Designing a minibinder against an Aeropyrum methyltransferase

Our target is a methyltransferase from Aeropyrum, possibly just one domain of it, with this sequence: MSDRSLEGKGAVIREKYEATCSGYDELYRAEQYEKFFVALKRVRPQGRVLDAGCGTGLLLEYMASYGSLDAVDLFTCLDYSPCMLSIARFRIGVLCGNGSCIALEGNVEKLPFGSGVFDTVYSFTVLDLVDDLWRAVKELIRVSRGPVVVSMLKRLPYKDELLAAGAQILGVTSKDVIMRIDVLRGRVD

The minibinder we start from is: MKYKITKIEKKGKKIFVDLKSIDGESTAQVVMTSLKALAKFMEKQGISLTEDELQLIAEGKLP

Here is the predicted structure of the unmutated complex.
């Protein structure tokens, strides 16, 4: 049997957490790019863009690499993890063009932004991790005046609540369902 | 949400502005080319600087 103890792994967990954070791109870039391809093919980023749960900022990297930044006036990256954000801030510092960019520490269940301020909102594989799914969904919709695109894991049941409520499937990847959820505006109030 | 400025750093033509929310729960960094535009940039997202920071920007007293 494994002799692992959560208490005995405190310092080791912190070290793995930081190592995982620094190795995240190598492990997950291809998987994340698959989601971005499906999502951005269906909903092009334009205007004021929010990446809610941006991690290390791979969406910005994708957009810069594939010419999707030209219609973006302002890019906002929000994540709960300070470790992820330290990498995202570096990436923004390199890749933010003539527009303005911001990286914020925050919680998608209580976004610090005003209502209707973003033209395009993305949230990739975040909603499976939140404490209250509908609080997070309502916040993503609240801050948007345009499309809200999310991905959720196929293997977990949480996407089923959104699908039952009428979320529009945009596509699938190997592990995720990509959905447009701004269609729920006014129906989940 | 209101934020206060904790650090300003200029690197070439880019300005990096570190921020902390007044409730202490959120940190942020803005990357831009002009500090004078900071207040308007934040307003577009429904967040703001404190009145003290706005006064300092208006008076030209930030780096």

Every structure and every effect on binding that we discuss is computed, and none has been measured.

We begin with Gln29 to Asn, and the binder with this mutation is a weaker predicted hit than the starting design. Gln29, on the binder's third strand, rests against the target's Arg89 and pairs its backbone with the target's Ala103. Asparagine keeps the amide but is one carbon shorter, so it may fall short of Arg89, and it is generally less comfortable in a strand. That is only an inference, because the variant cannot be placed reliably on the target. The starting design remains the current lead.

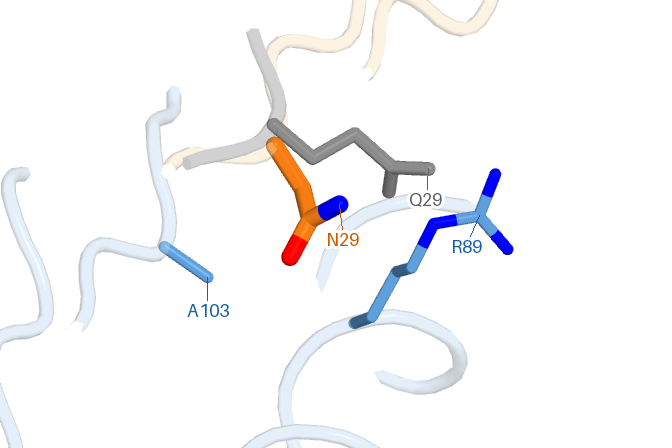
Gln29 to Asn beside the target's Arg89 and Ala103, with the old side chain in gray, the new one in orange and target residues in blue. Throughout, dashed lines are the polar contacts of just the one model drawn; the discussion ignores those that don't recur across predictions.

Next is Gln55 to Met, and predicted affinity, with the current lead as reference, decreases sharply. Gln55 sits on the binder's second helix and has no lasting contact with the target. With methionine there, the binder's position on the target becomes uncertain. The contacts do not explain this loss.

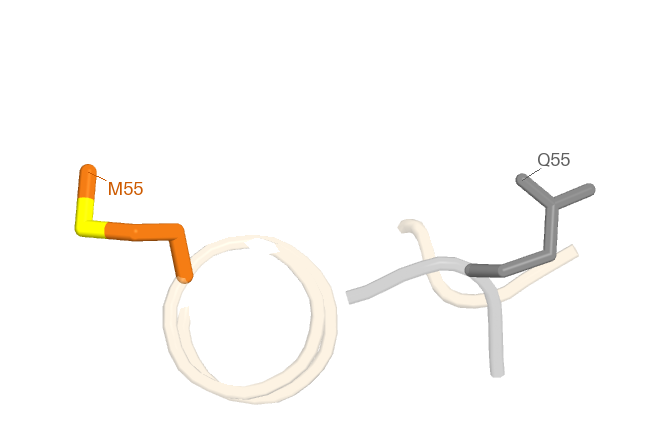
Gln55 to Met, with the variant overlaid on the earlier design's pose and no target residue near enough to draw.

For Gln45 to Leu, the computed verdict on binding is greatly improved. Gln45, on the binder's first helix, lies against the target's Leu74 and Phe118, hydrogen bonds to Thr76, and makes a backbone hydrogen bond with Gly114. Leucine gives up the bond to Thr76 and keeps the rest. Elsewhere, the binder's Ala28 loses touch with the target's Ile102, and its Phe41 with Cys101. The likely lesson is that this greasy patch suits a nonpolar side chain better than an amide, which is costly to take out of water. We carry Leu45 forward in the current lead.

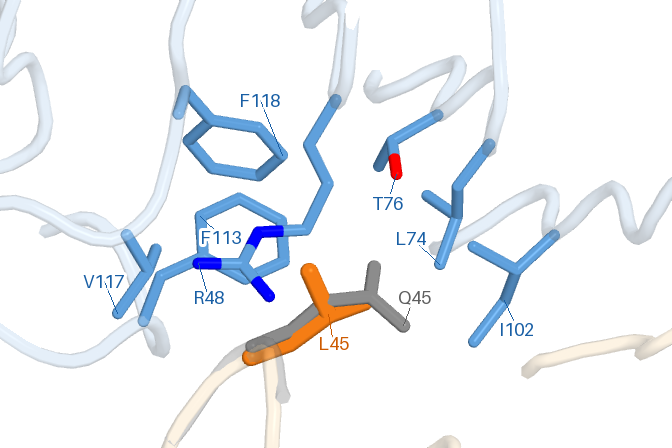
Gln45 to Leu among target residues including Leu74, Thr76, Phe113, Val117 and Phe118.

Predicted affinity for the Leu56 to Asp variant stays about the same. We are back on the binder's second helix, and neither residue makes a consistent contact with the target. Trading a hydrophobic side chain for a charged one is a big chemical change, but the interface seems not to notice it here. We keep Leu56.

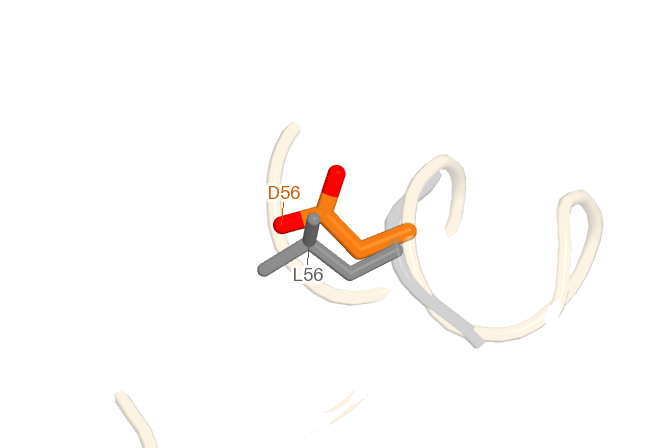
Leu56 to Asp, with no target residue close enough to be shown.

Modelled binding after Met32 to His is weaker. Met32, on the binder's third strand, only grazes the target's Gly99 and Ser100, and histidine does the same, so the contacts offer little explanation. Perhaps a flexible, nonpolar chain settles into this spot more easily than a rigid ring.

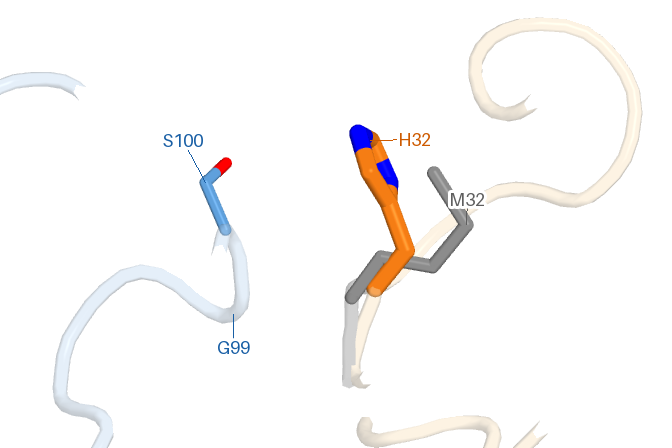
Met32 to His next to the target's Gly99 and Ser100.

What happens to predicted binding with Ser26 to Gln is that it goes down a long way. Ser26, also on the third strand, hydrogen bonds to the backbone of the target's Glu105. Glutamine can form hydrogen bonds too, but its polar group sits much farther from the main chain and may overshoot a partner this close. The model finds no dependable placement for the variant, so that reading is tentative.

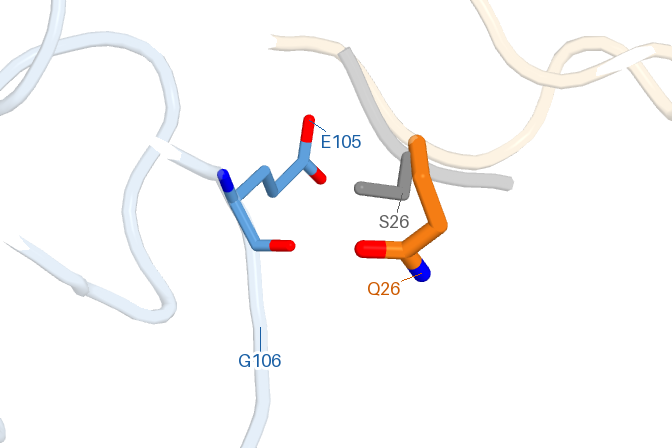
Ser26 to Gln near the target's Glu105 and Gly106.

The binder with Val31 to Tyr is a much weaker predicted hit than the current lead. Val31 nestles against Ile92 and Cys96 on a target helix while its backbone pairs with the target's Cys101. Tyrosine keeps all of that, reaches on to Gly97 and Gly99, and hydrogen bonds to the Gly97 backbone. But the binder's Lys14 loses its bond to the Cys96 backbone, and its Phe41 comes away from the target's Ile102. The large ring probably disturbs the fit around it. Notice that a residue can touch more of the target while the design as a whole fares worse.

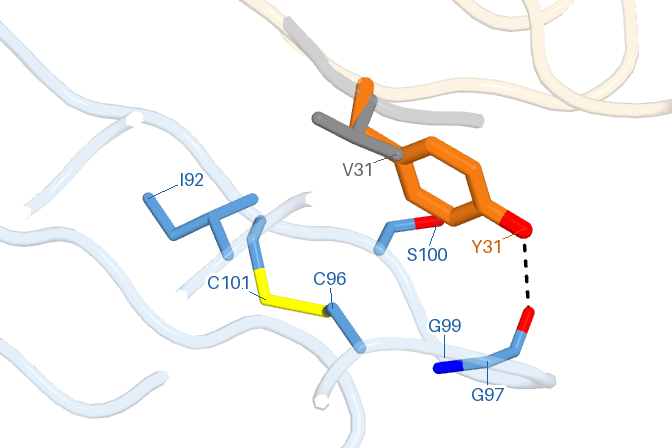
Val31 to Tyr with the target's Ile92, Cys96, Gly97, Gly99, Ser100 and Cys101.

With Lys44 to Phe, computed affinity for the target decreases steeply relative to the current lead. Lys44, on the binder's first helix, lies along the target's Arg48. You might expect that removing one of two neighboring positive charges would help, and phenylalanine does still rest on Arg48. Yet the binder's Thr27 loses its backbone hydrogen bond to the target's Arg89, and Phe41 again leaves Ile102. Changes that far apart suggest that the bulkier side chain shifts how the binder sits.

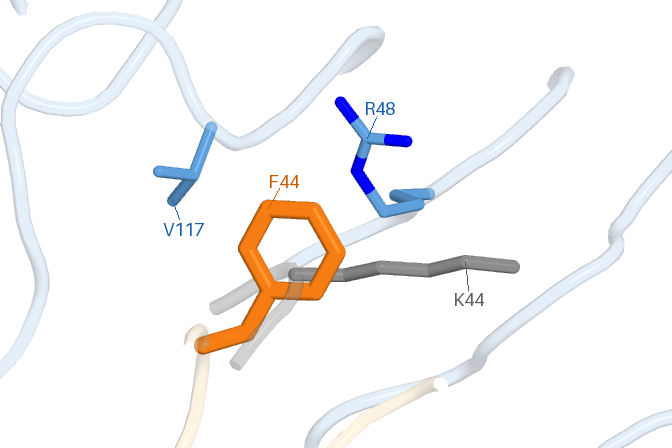
Lys44 to Phe beside the target's Arg48 and Val117.

The modelled verdict for Gln29 to Tyr is much improved binding. Tyrosine preserves the contact with the target's Arg89 and the backbone pairing with Ala103, and now leans on Ala103 as well. The surroundings rearrange. The binder's Thr27 gives up its hydrogen bonds to Arg89, while its Asp18 gains a salt bridge to that arginine and its Lys7 comes near the same positive charge. The binder's Lys14 moves a backbone-directed hydrogen bond from Cys96 to Gly97.

Tyrosine favors strands and offers a broad face for an arginine to lie against, and the short asparagine we tried earlier does neither. That plausibly accounts for both results, although we cannot separate the ring's own contribution from that of the new salt bridge. The current lead now carries Tyr29 and Leu45.

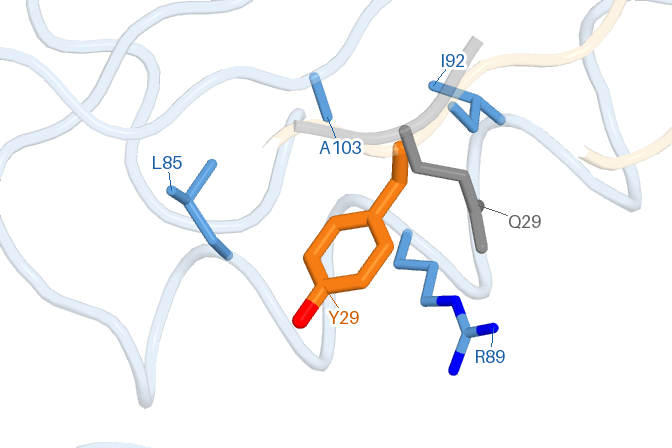
Gln29 to Tyr with the target's Leu85, Arg89, Ile92 and Ala103.

Predicted affinity for the Lys44 to Arg variant goes down. Both side chains lie against the target's Arg48 despite their matching charge, but arginine also approaches the target's Arg145. The binder's Met32 loses contact with Ser100, and its Lys14 switches back from Gly97 to Cys96. Added repulsion may contribute, but charge cannot be the whole story, since neutral phenylalanine also does poorly here. Both replacements end in a broad, flat group, and the slimmer lysine may simply fit better.

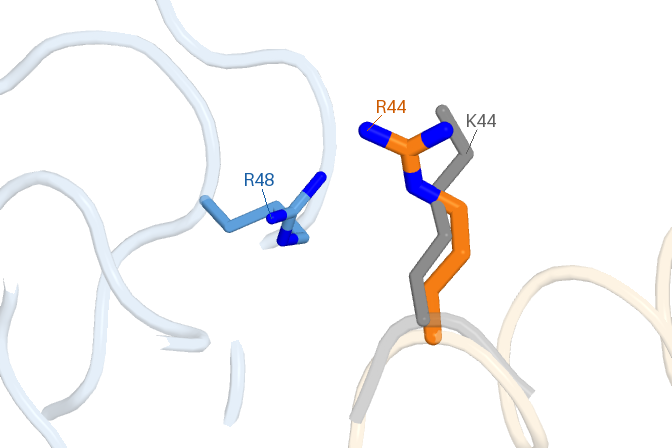
Lys44 to Arg alongside the target's Arg48.

Computed binding after Thr27 to Arg is about the same. In the current lead, the binder's Thr27 holds the target's Glu105 through its backbone, and arginine does exactly that too, without forming a salt bridge. The binder's Ser26 loses its bond to Glu105 and its Phe41 loses contact with Asp73, at little apparent cost. A position that works through its main chain can presumably tolerate a different side chain. We keep Thr27.

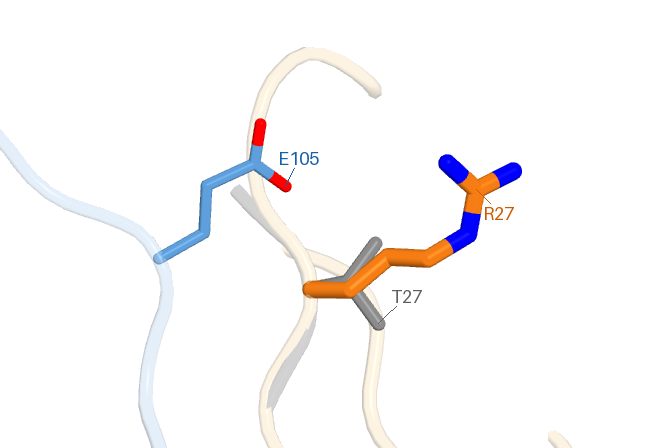
Thr27 to Arg next to the target's Glu105.

With Leu45 to Phe, what happens to predicted binding is that it drops heavily. In the current lead, Leu45 tucks among the target's Leu74, Phe113, Val117 and Phe118, with its backbone bonded to Gly114. Phenylalanine holds none of these steadily. The binder's Met32 and Phe41 also lose contact with Ile102 and Asp73 respectively, while its Thr33 picks up a bond to the target's Asn98 backbone. So being hydrophobic is not enough, and the ring is probably too large or the wrong shape for this pocket.

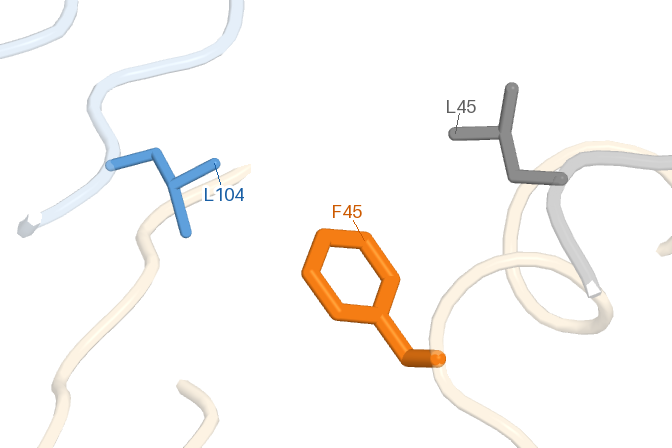
Leu45 to Phe, with the earlier binder overlaid on the new pose and the target's Leu104 drawn.

The binder with Ala28 to Phe is a far weaker predicted hit than the current lead. Ala28, on the third strand, touches the target's Leu104, and phenylalanine reaches both Leu104 and Ile102. Meanwhile, the binder's Ser26 loses its bond to Glu105 and its Phe41 leaves Asp73. We saw those same losses tolerated with Arg27, so they are unlikely to explain the drop alone. More probably, there is too little room for a ring where these strands meet.

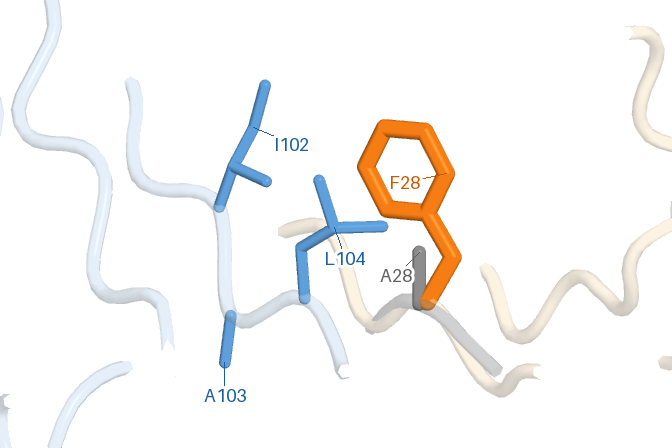
Ala28 to Phe against the target's Ile102, Ala103 and Leu104.

Now Leu45 to Gln restores the original residue with Tyr29 in place, and predicted affinity decreases markedly from that of the current lead. Glutamine regains the hydrogen bond to the target's Thr76 and keeps Leu74, Phe113, Phe118 and the backbone bond with Gly114, but loses Val117. The binder's Phe41 recovers Cys101 and Ile102, and its Lys44 backbone bonds to Arg48, while its Met32 loses Ser100 and its Lys14 loses the bond to Gly97. The added hydrogen bonds apparently do not pay for putting an amide in a hydrophobic pocket. Leucine is favored here whether the binder has glutamine or tyrosine at position 29.

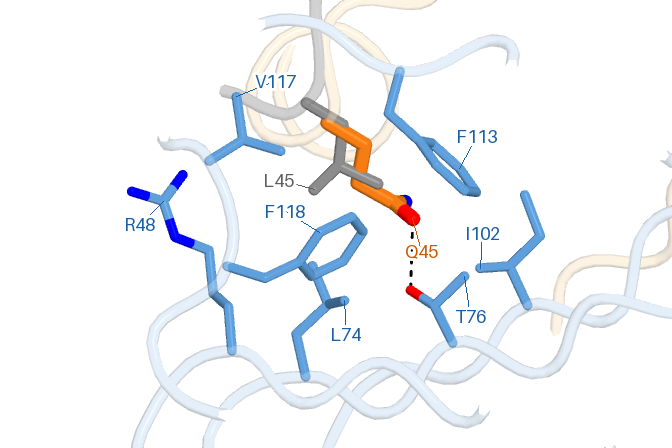
Leu45 to Gln among target residues including Leu74, Thr76, Phe113, Val117 and Phe118.

For Met32 to Phe, the computed verdict is greatly worsened binding. In the current lead, Met32 lies against the target's Ser100 and Ile102. Phenylalanine merely brushes Gly99 and Ser100, and the binder's Lys14 loses its bond to Gly97. With both histidine and phenylalanine faring worse, we can infer that methionine's flexibility suits this surface better than a ring does, polar or not.

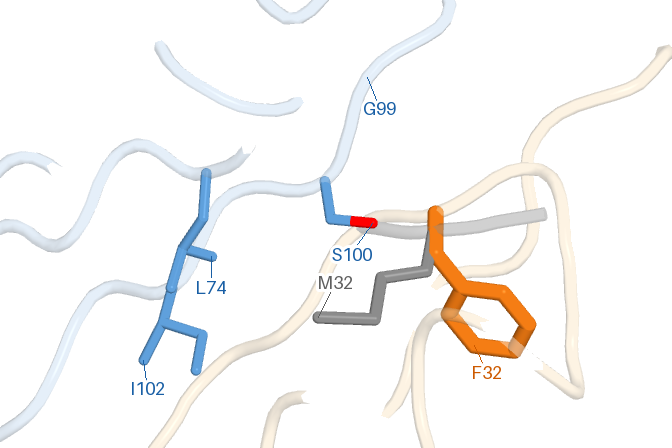
Met32 to Phe with the target's Leu74, Gly99, Ser100 and Ile102.

That leaves the design carrying Gln29 to Tyr and Gln45 to Leu as the best overall. It is predicted to bind far better than the starting design, and its interface is modelled with confidence.

Its sequence is: MKYKITKIEKKGKKIFVDLKSIDGESTAYVVMTSLKALAKFMEKLGISLTEDELQLIAEGKLP

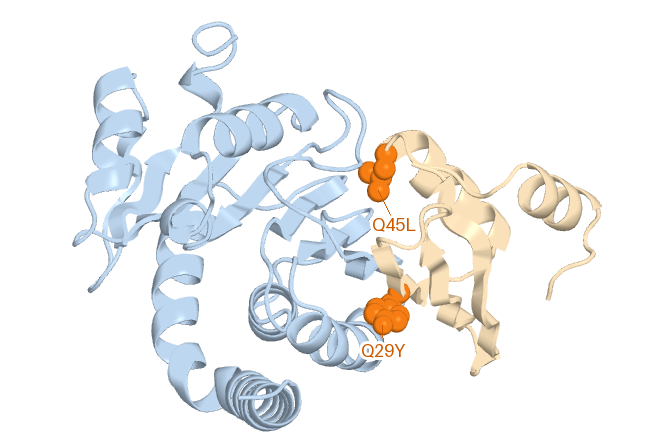
The whole final complex, with the target in pale blue, the binder in pale orange and the side chains that differ from the start as orange spheres.

So what does this target want? The predictions favor a binder strand that pairs with the target's own, with binder positions 27, 29 and 31 bonding through their backbones to Glu105, Ala103 and Cys101. Along that strand they favor a short polar serine at 26, a small alanine at 28, a compact valine at 31 and a flexible methionine at 32, while 27 accepts threonine or arginine. At 29 they favor tyrosine against the target's Arg89, with the binder's Asp18 nearby to form a salt bridge.

On the first helix, they favor leucine at 45, in the pocket lined by the target's Leu74, Phe113, Val117 and Phe118, and lysine at 44. The binder's Lys14, Phe16, Val30, Phe41 and Ile47 also contribute contacts, but their preferences are untested.

The predictions argue against the rings tried at 28, 31, 32, 44 and 45, against glutamine at 26 or 45, and against asparagine at 29 or arginine at 44. They also disfavor methionine at 55, even though that position lies away from the target. Above all, they favor side chains that match the size and character of their site over ones that merely add contacts.